Mutating a minibinder against the ribosomal subunit interface protein from Parcubacteria group

Our target is the ribosomal subunit interface protein from Parcubacteria group, and the binder is a minibinder of 79 residues.

Target sequence: MRVLIKTTNFSLTPALENLIQEKLVLPVEKLIAKIDEKTNIIFDIELAKTSQRHQKGRIWRAEAQLSLPGRKTPLRAEAVAESLRIAVDETKKEILREIKKYRHKN

Starting binder sequence: NEEEEEYSEEEVLKYLEREIYDSGFDSLSMFLNWLESMSAEEREKEVKKLLKEGFGDDPQLYKQALKLVRRELAERAAQ

Modelled complex:
């Protein structure tokens, strides 16, 4: 699986890259391992930060897109949260649900 | 009197730890360990980058956070 990580309004640290690999990429990879061996699946991850640090509210956005064989459009998940880790975790939950739906429809 | 600090140390630590956590580190100690793995010049560059991204619109918090990180690194080097 080819993984692309894009960040907006902040920089990707090595620690954050490792966290994304462990918490988001690995769970997805496990569910699609057999498909990935034959089709070289692309997993696009986008993370964005808002600049309002003193206000309560949603300040982080995570988005995941997974390109699977037999589909014109990628599976897509997204979340907005007060912390990046919550946004990533909610995005993970959604994309895993979408992958399971994809697999069960066939 | 020109050095009156707007934020308490507890407030600075709270905001700093939030920025560190959102940068993928589990604690201030883990962030400091990472900084100690690089040269003093690169360490200063990485600290300033993180603090500018988190506190760039708050020069006083930026200044106080930078001072706190420098002090923590110096204390650890002295142990």
């Amino acid at each position: 699986m080819r993984v692309l990580i894009k960040t907006t309004n902040f920089s990707l640290t090595p620690a954050l890259e490792n966290l994304i690999q462990e918490k988001l990429v690995l769970p997805v990879e496990k569910l699609i391992a057999k498909i990935d061996e034959k089709t070289n699946i692309i997993f696009d991850i986008e993370l964005a930060k808002t600049s309002q640090r003193h206000q309560k509210g949603r300040i982080w956005r995570a988005e995941a897109q997974l390109s699977l064989p037999g589909r014109k459009t990628p599976l897509r998940a997204e979340a907005v949260a007060e912390s990046l880790r919550i946004a990533v975790d909610e995005t993970k939950k959604e994309i895993l649900r979408e992958i399971k739906k994809y697999r069960h429809k066939n | 009197n020109e050095e009156e600090e707007e934020y308490s140390e507890e407030e600075v630590l709270k905001y700093l730890e939030r920025e560190i956590y959102d940068s993928g580190f589990d604690s201030l100690s883990m962030f400091l360990n990472w900084l100690e793995s690089m040269s003093a010049e690169e360490r200063e560059k990485e600290v300033k980058k993180l603090l500018k991204e988190g506190f760039g619109d708050d020069p006083q918090l930026y200044k106080q956070a930078l001072k706190l990180v420098r002090r923590e690194l110096a204390e650890r080097a002295a142990q």

Everything I report here, structures and outcomes alike, was computed by a prediction model rather than measured, and real binding may differ.

The first mutant combined Asp26→Asn + Gly54→Ala in the binder. Asp26, in a loop, formed a salt bridge with target Arg85, while Gly54, on the third helix, only grazed target Lys49. With Asp26→Asn + Gly54→Ala in place, the binder was predicted to fall far short of the starting design, which stayed the current lead. The model settled on no reliable binding arrangement, so there were no new contacts to read. Asn is close to Asp in size but carries no charge, so losing the salt bridge may have contributed.

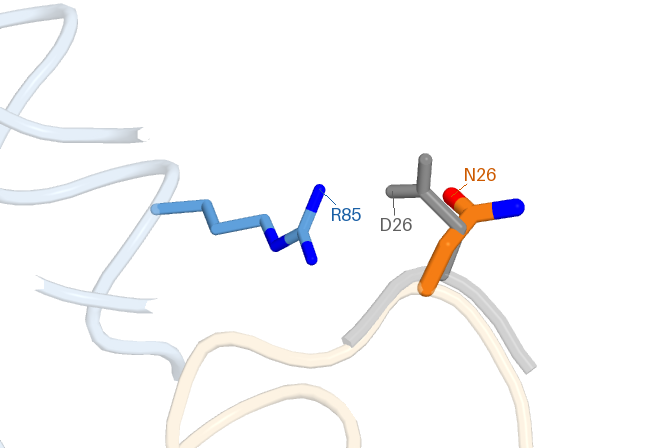
Close-up of Asp26→Asn laid onto the earlier design's pose, with the old side chain gray, the new one orange and target Arg85 blue. These views use one predicted model apiece and draw its polar contacts as dashes; only those that persist from model to model count as bonds in the text.

The next mutant carried Glu46→Met + Gly54→Ala, both on the binder's third helix. Glu46 had no steady contact with the target, and Gly54 had its slight touch on target Lys49. Computed for Glu46→Met + Gly54→Ala: tighter binding to the target, a plain gain, so both mutations were carried forward. Met46 still made no steady contact, and Ala54 touched Lys49 as lightly as before. Binder Tyr15 and Lys49 even lost their packing on target His54 and Ser11. The contacts don't explain the gain, and we can't divide it between the two mutations.

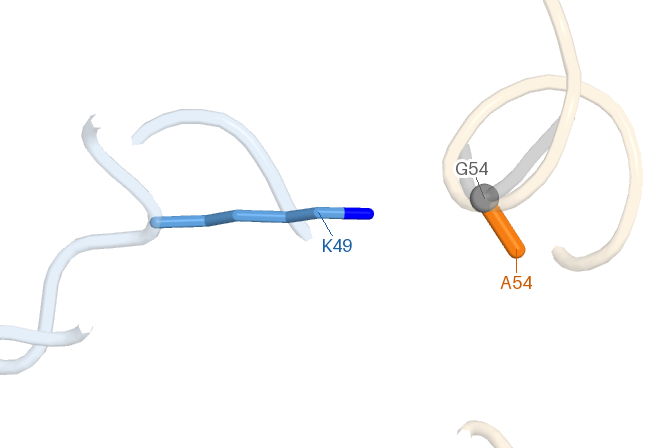
Close-up of Gly54→Ala, with target Lys49 drawn.

We then tried Tyr21→Arg + Asp26→Asn. Tyr21, on the first helix, packed against target Arg85 and hydrogen-bonded to it through its backbone; Asp26 held its salt bridge with the same arginine. Tyr21→Arg + Asp26→Asn likely disfavors complex formation, and strongly, so the current lead stood. No trustworthy pose came back. One plausible reason is charge: the pair removes a negative group and adds a positive one beside a positive target residue.

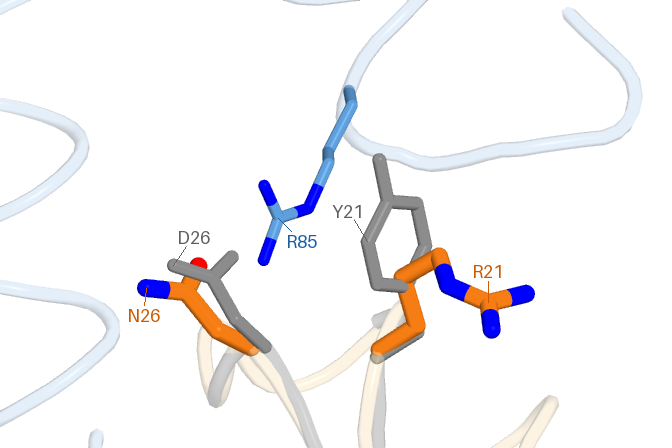
Close-up of Tyr21→Arg and Asp26→Asn laid onto the earlier design's pose, with target Arg85 drawn.

Next came Glu53→Ser + Asp57→Ser. Glu53, on the third helix, packed on target Phe10 and Ser11, hydrogen-bonded to Ser11 with its side chain, and reached target Lys49 through its backbone. Asp57, in the following loop, lightly touched target Gln52, Arg53 and His54. Here's the takeaway for Glu53→Ser + Asp57→Ser: binding was predicted to deteriorate badly, and neither mutation was kept. The interface was no longer predicted with confidence. Serine is shorter than either acid and uncharged, so it probably can't replace Glu53's reach.

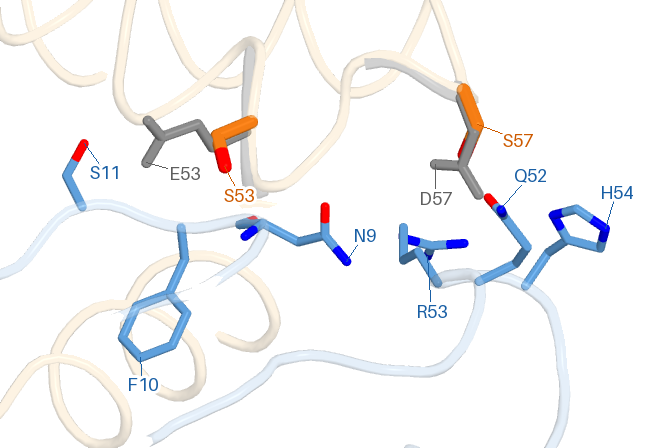
Close-up of Glu53→Ser and Asp57→Ser laid onto the earlier design's pose, with target residues including Phe10, Ser11 and His54 drawn.

The following mutant had Tyr15→Gly + Lys49→His. In the current lead, Tyr15 on the first helix had no steady target contact, and binder Lys49 on the third helix just brushed target Ser11. With Tyr15→Gly + Lys49→His in place, the binder was expected to underperform the current lead by a large margin, and the lead was unchanged. The model gave no dependable pose. Glycine is flexible and has no side chain, so it may have unsettled the first helix, but that is only an inference.

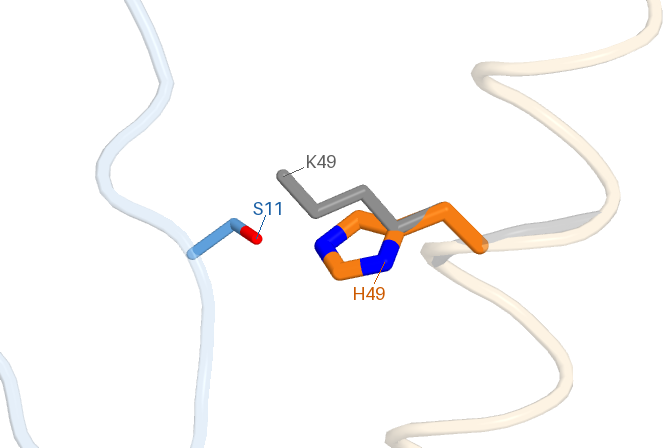
Close-up of Lys49→His laid onto the earlier design's pose, with target Ser11 drawn.

Then we looked at Glu19→Lys + Leu61→Glu. Glu19, on the first helix, formed salt bridges with target Lys49 and Arg58 and packed on Arg58. Leu61, on the fourth helix, had no steady contact. Computed for Glu19→Lys + Leu61→Glu: much weaker binding to the target, so the lead kept its original residues. Lys19 now sat near target Lys49 with the same charge, and binder Arg18 and Asp22 lost their contacts with Arg58. Glu61 touched nothing steadily. Swapping attraction for repulsion at position 19 is a likely contributor.

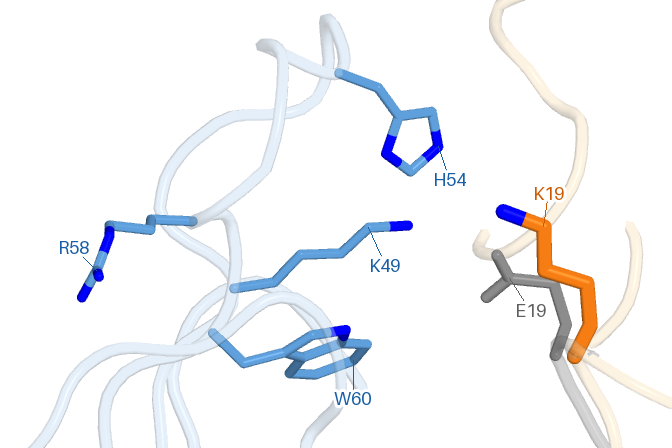
Close-up of Glu19→Lys, with target Lys49, His54, Arg58 and Trp60 drawn.

Another mutant joined Leu50→Phe + Asp58→Glu. Leu50, on the third helix, made slight contact with target Ser11 and Thr13; Asp58, in a loop, had no steady contact. Leu50→Phe + Asp58→Glu likely disfavors complex formation, a plain loss rather than a large one, and the current lead held. Yet Glu58 gained packing on target His54 and a hydrogen bond to its backbone, Tyr15 packed on His54 too, and binder Lys49 hydrogen-bonded to Ser11. Phe50 made no steady contact. The added contacts don't explain the loss.

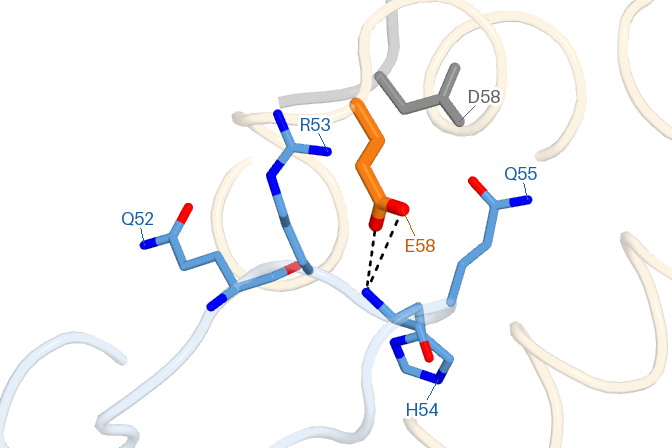
Close-up of Asp58→Glu, with target Gln52, Arg53, His54 and Gln55 drawn.

After that came Gly24→Arg + Lys49→Met. Gly24 sits in the loop after the first helix, where its backbone hydrogen-bonded to target Arg85; binder Lys49 brushed Ser11. Here's the takeaway for Gly24→Arg + Lys49→Met: binding was predicted to deteriorate sharply, and the lead did not change. No reliable pose emerged. Arginine puts a long, positive side chain where there was none, close to a positive target residue, which may be part of the problem.

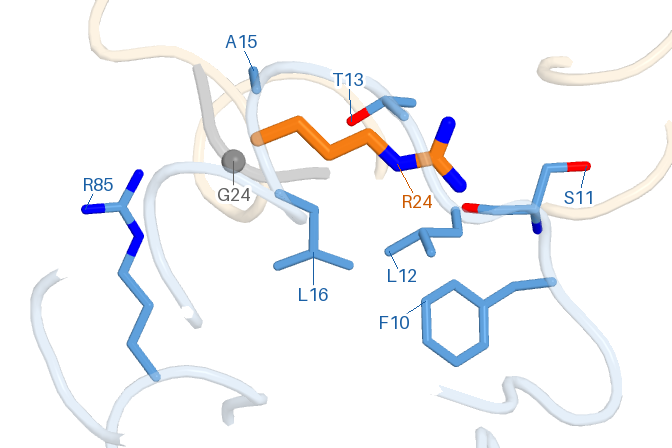
Close-up of Gly24→Arg laid onto the earlier design's pose, with target residues including Ser11, Thr13 and Arg85 drawn.

The same glycine came up again in Gly24→Asp + Glu53→Phe. Gly24 still offered its backbone to target Arg85, and Glu53 its packing on Phe10 and Ser11, its hydrogen bonds to Ser11 and its backbone bond to Lys49. With Gly24→Asp + Glu53→Phe in place, the binder was predicted to do far worse than the current lead, which remained as it was. Again the pose was too uncertain to interpret. Phenylalanine could still pack, but it can't make Glu53's side-chain hydrogen bonds.

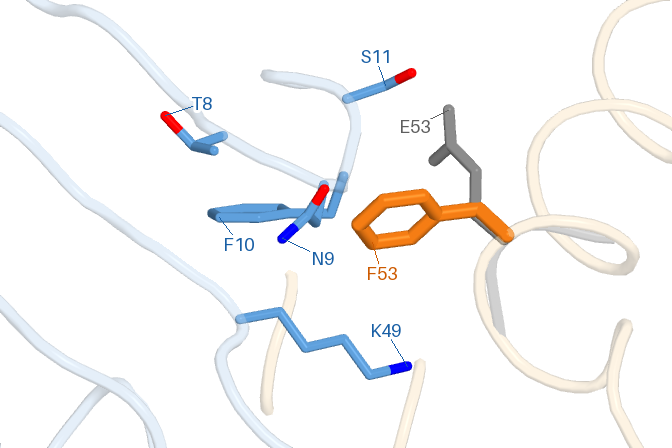
Close-up of Glu53→Phe laid onto the earlier design's pose, with target residues including Phe10, Ser11 and Lys49 drawn.

Next was Ala54→Arg + Asp57→Gln. Ala54 lightly touched target Lys49, and Asp57 lightly touched Gln52, Arg53 and His54. Computed for Ala54→Arg + Asp57→Gln: far weaker binding to the target, and both original residues stayed in the lead. The model lost its confident placement of the binder. The pair adds one positive charge and removes a negative one near Lys49 and Arg53, so repulsion is a reasonable guess.

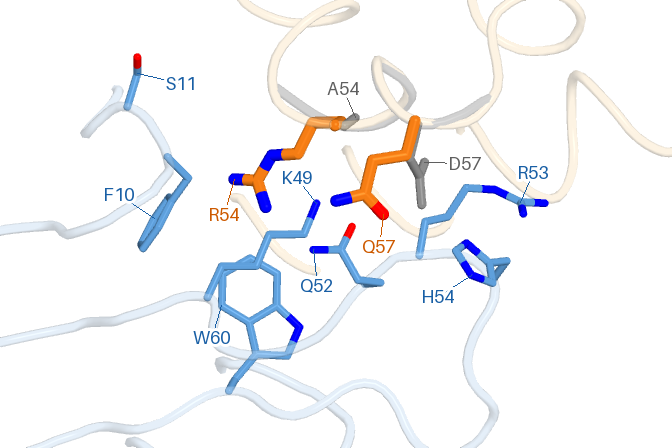
Close-up of Asp57→Gln and Ala54→Arg laid onto the earlier design's pose, with target residues including Lys49, Arg53 and His54 drawn.

The mutant after that paired Glu4→Gly + Tyr21→Arg. Glu4, in the loop near the start of the chain, had no steady target contact. Tyr21 packed on Arg85 and hydrogen-bonded to it through its backbone. Glu4→Gly + Tyr21→Arg likely favors complex formation, by a plain margin, so both mutations joined the current lead. Gly4 still made no steady contact. Arg21 kept the packing and the backbone bond, despite its like charge beside Arg85. That preservation shows how arginine can be tolerated here, but not why the mutant improved.

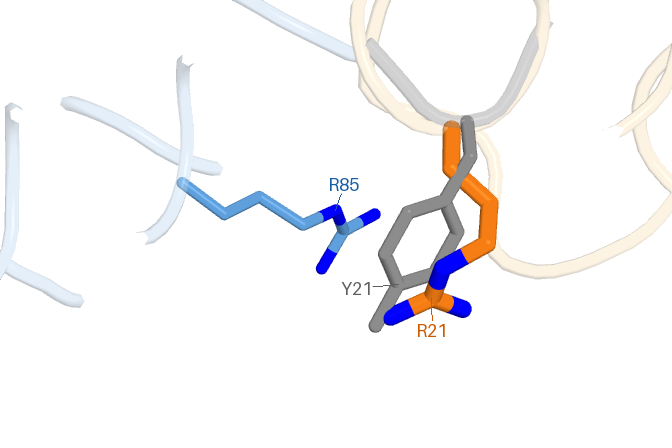
Close-up of Tyr21→Arg, with target Arg85 drawn.

We moved on to Arg18→Glu + Ile20→Val, both on the first helix. Arg18 packed on target Arg58 despite the like charges, and Ile20 had no steady contact. Here's the takeaway for Arg18→Glu + Ile20→Val: binding was predicted to deteriorate, by a plain margin, and the lead was kept. Glu18 actually formed a salt bridge with Arg58, and Val20 stayed out of contact. On charge alone we might have expected a gain, so the contacts don't explain this one.

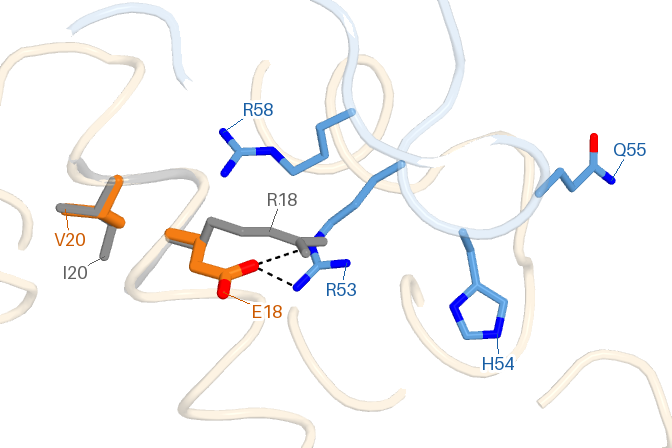
Close-up of Arg18→Glu and Ile20→Val, with target Arg53, His54, Gln55 and Arg58 drawn.

Then came Asp26→Asn + Lys67→Glu. Asp26 held its salt bridge with target Arg85, while Lys67, on the fourth helix, had no steady target contact. With Asp26→Asn + Lys67→Glu in place, the binder was expected to trail the current lead by a long way, so neither mutation was adopted. There was no dependable pose. The missing charge at position 26 again offers a likely reason, though Lys67→Glu could have contributed.

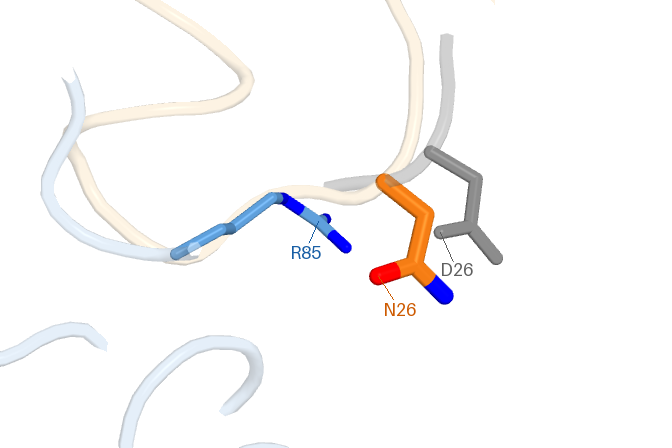
Close-up of Asp26→Asn from the mutant with Lys67→Glu, laid onto the earlier design's pose, with target Arg85 drawn.

Asp26→Asn + Ser37→Thr kept the attention on that loop. Asp26 had the salt bridge to Arg85; Ser37, on the second helix, had no steady contact with the target. Computed for Asp26→Asn + Ser37→Thr: much weaker binding to the target, leaving the lead intact. The arrangement at the interface could not be predicted reliably. Ser to Thr is a small, polar-for-polar change, so the lost charge at 26 seems the likelier cause.

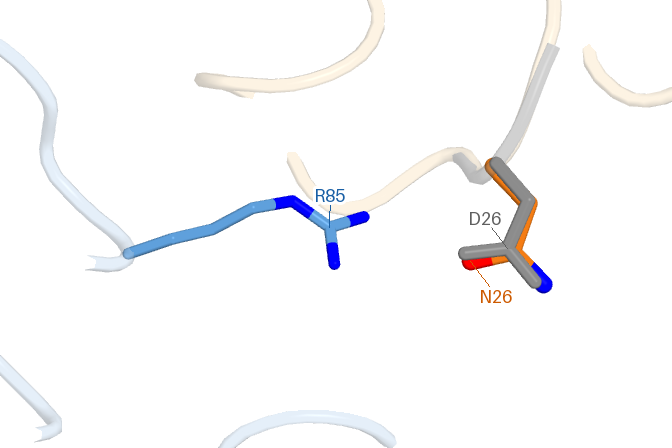
Close-up of Asp26→Asn from the mutant with Ser37→Thr, laid onto the earlier design's pose, with target Arg85 drawn.

Next, Glu19→Phe + Asp26→Asn changed two acids. Glu19 made a salt bridge with target Arg58, and Asp26 made one with Arg85. Glu19→Phe + Asp26→Asn likely disfavors complex formation, by a large margin, and the lead retained both acids. This time there were contacts to read. Asn26 still hydrogen-bonded to Arg85, but Phe19 had no steady contact. Tyr15 gained packing on His54, while Asp22 lost its salt bridge with Arg58 and Glu53 its packing on Ser11. Two charge pairings gone at once is a plausible reason.

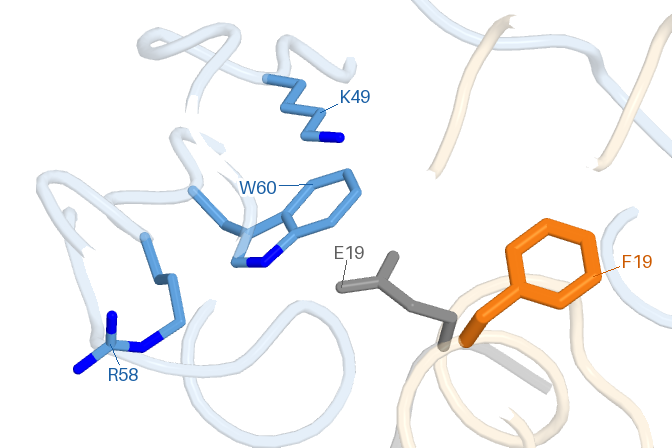
Close-up of Glu19→Phe, with target Lys49, Arg58 and Trp60 drawn.

The loop acid featured once more in Asp26→Asn + Lys45→Gln. Asp26 paired with target Arg85, and Lys45, on the third helix, had no steady target contact. Here's the takeaway for Asp26→Asn + Lys45→Gln: binding was predicted to deteriorate greatly, and the lead stayed put. No pose could be trusted. Both mutations remove a charge, but only Asp26 had a target partner, so it is the stronger suspect.

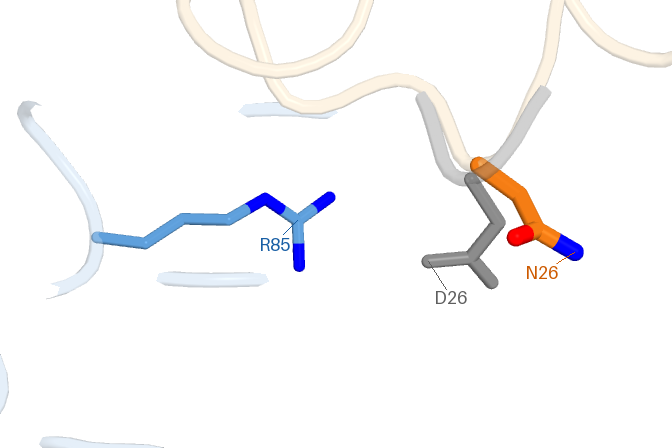
Close-up of Asp26→Asn from the mutant with Lys45→Gln, laid onto the earlier design's pose, with target Arg85 drawn.

We next examined Glu53→Asp + Ala54→Arg. Glu53 had its packing on Phe10 and Ser11, its hydrogen bonds to Ser11 and its backbone bond to target Lys49; Ala54 lightly touched Lys49 and His54. With Glu53→Asp + Ala54→Arg in place, the binder was predicted to drop far below the current lead, which was retained. The new interface was too uncertain to describe. Aspartate keeps the charge but is shorter, and arginine adds bulk and positive charge near Lys49; either could matter.

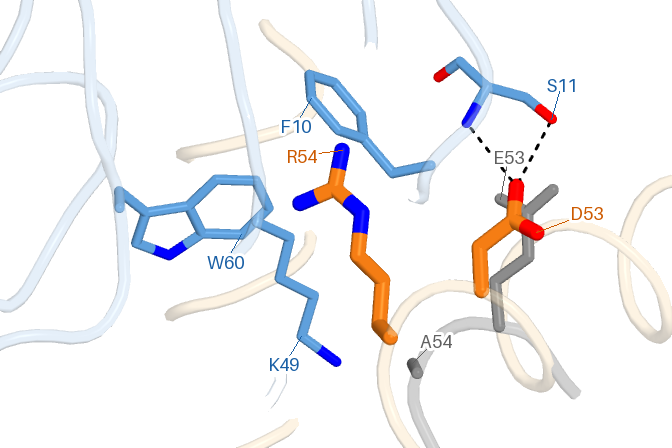
Close-up of Glu53→Asp and Ala54→Arg, with target Phe10, Ser11, Lys49 and Trp60 drawn.

The following mutant held Glu2→His + Asp57→Thr. Glu2, in the loop at the start of the chain, formed a salt bridge with target Lys56, and Asp57 lightly touched His54. Computed for Glu2→His + Asp57→Thr: far weaker binding to the target, so the lead kept both acids. The whole binder shifted its pose, and neither His2 nor Thr57 made steady contact. Both mutations take away negative charge near a positive stretch of the target, which may have loosened the placement.

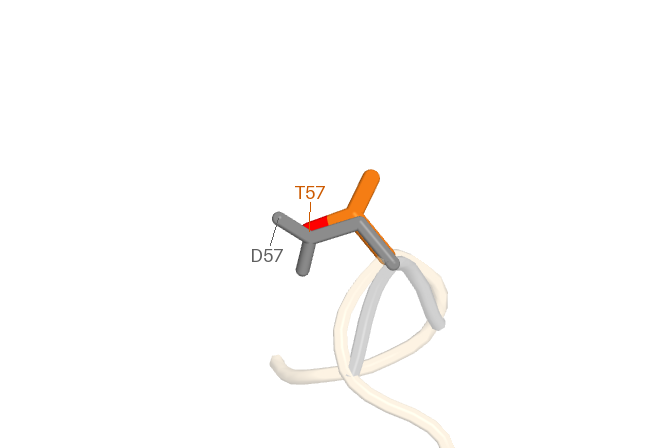
Close-up of Asp57→Thr, with the old binder laid onto the new pose and no target residue close enough to be drawn.

Then we had Arg18→Tyr + Ala54→Met. Arg18 packed on target Arg58, and Ala54 lightly touched Lys49 and His54. Arg18→Tyr + Ala54→Met likely disfavors complex formation, and by a large margin; the lead did not change. Met54 gained a backbone hydrogen bond to Arg58, and Tyr15 packed on His54. Against that, Tyr18 had no steady contact, and Arg21 lost its packing on Arg85. Lost packing at two arginines fits the result, but doesn't say which mutation was responsible.

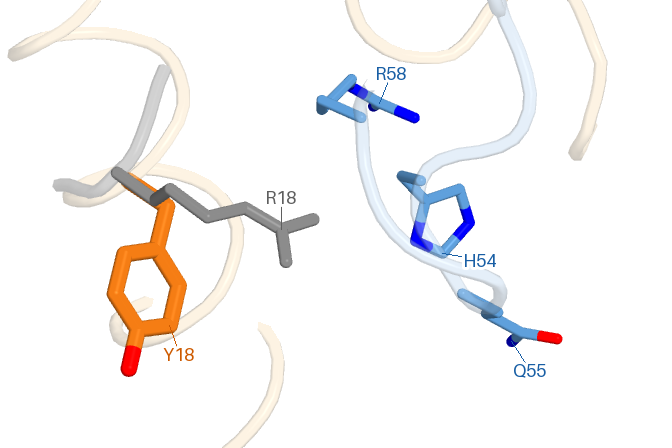
Close-up of Arg18→Tyr, with target His54, Gln55 and Arg58 drawn.

So the best design overall is the starting binder with Glu4→Gly, Tyr21→Arg, Glu46→Met and Gly54→Ala. It is predicted to bind far better than the start, through a confidently modelled interface.

Final binder sequence: NEEGEEYSEEEVLKYLEREIRDSGFDSLSMFLNWLESMSAEEREKMVKKLLKEAFGDDPQLYKQALKLVRRELAERAAQ

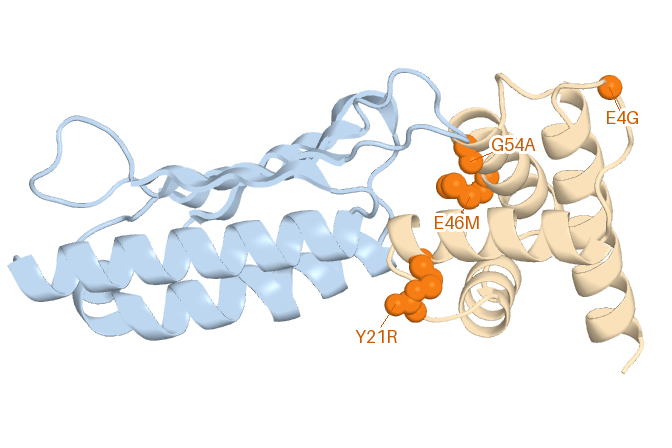
The whole final complex, with the target pale blue, the binder pale orange and the side chains that differ from the start shown as orange spheres.

What does this target want from a binder? The predictions favor acids facing its positive residues. Position 26 should stay Asp, for Arg85: Asn was far worse in every mutant that carried it, even when it kept a hydrogen bond. Position 19 favors Glu, near Arg58 and Lys49; Lys and Phe both came with large losses. Position 53 favors Glu specifically, for Phe10 and Ser11, since Ser, Phe and the shorter Asp all fared badly. Each of those mutations had a partner, so some doubt remains.

Charge isn't the whole story. Arg is favored at 18, where Glu and Tyr sat in weaker mutants, and Arg21 was part of a gain beside Arg85. Position 24 seems to need a small glycine, whose backbone reaches Arg85. Position 54 suits small Ala better than Arg or Met, and Asp57 is best left alone, though again these were tested only in pairs.

Asp22, Ser23, Phe25 and Trp34 also hold the modelled interface, through Trp60 and Arg58, Thr13 and Leu16, Thr13 and Ala15, and Pro14 respectively. They were never mutated, so keeping them is a cautious choice rather than a tested one. Above all, avoid stripping acids that face Arg85, Arg58 or Lys49, and avoid bulk where the binder sits close. And don't simply count contacts: some mutants gained them and were still predicted to bind less well.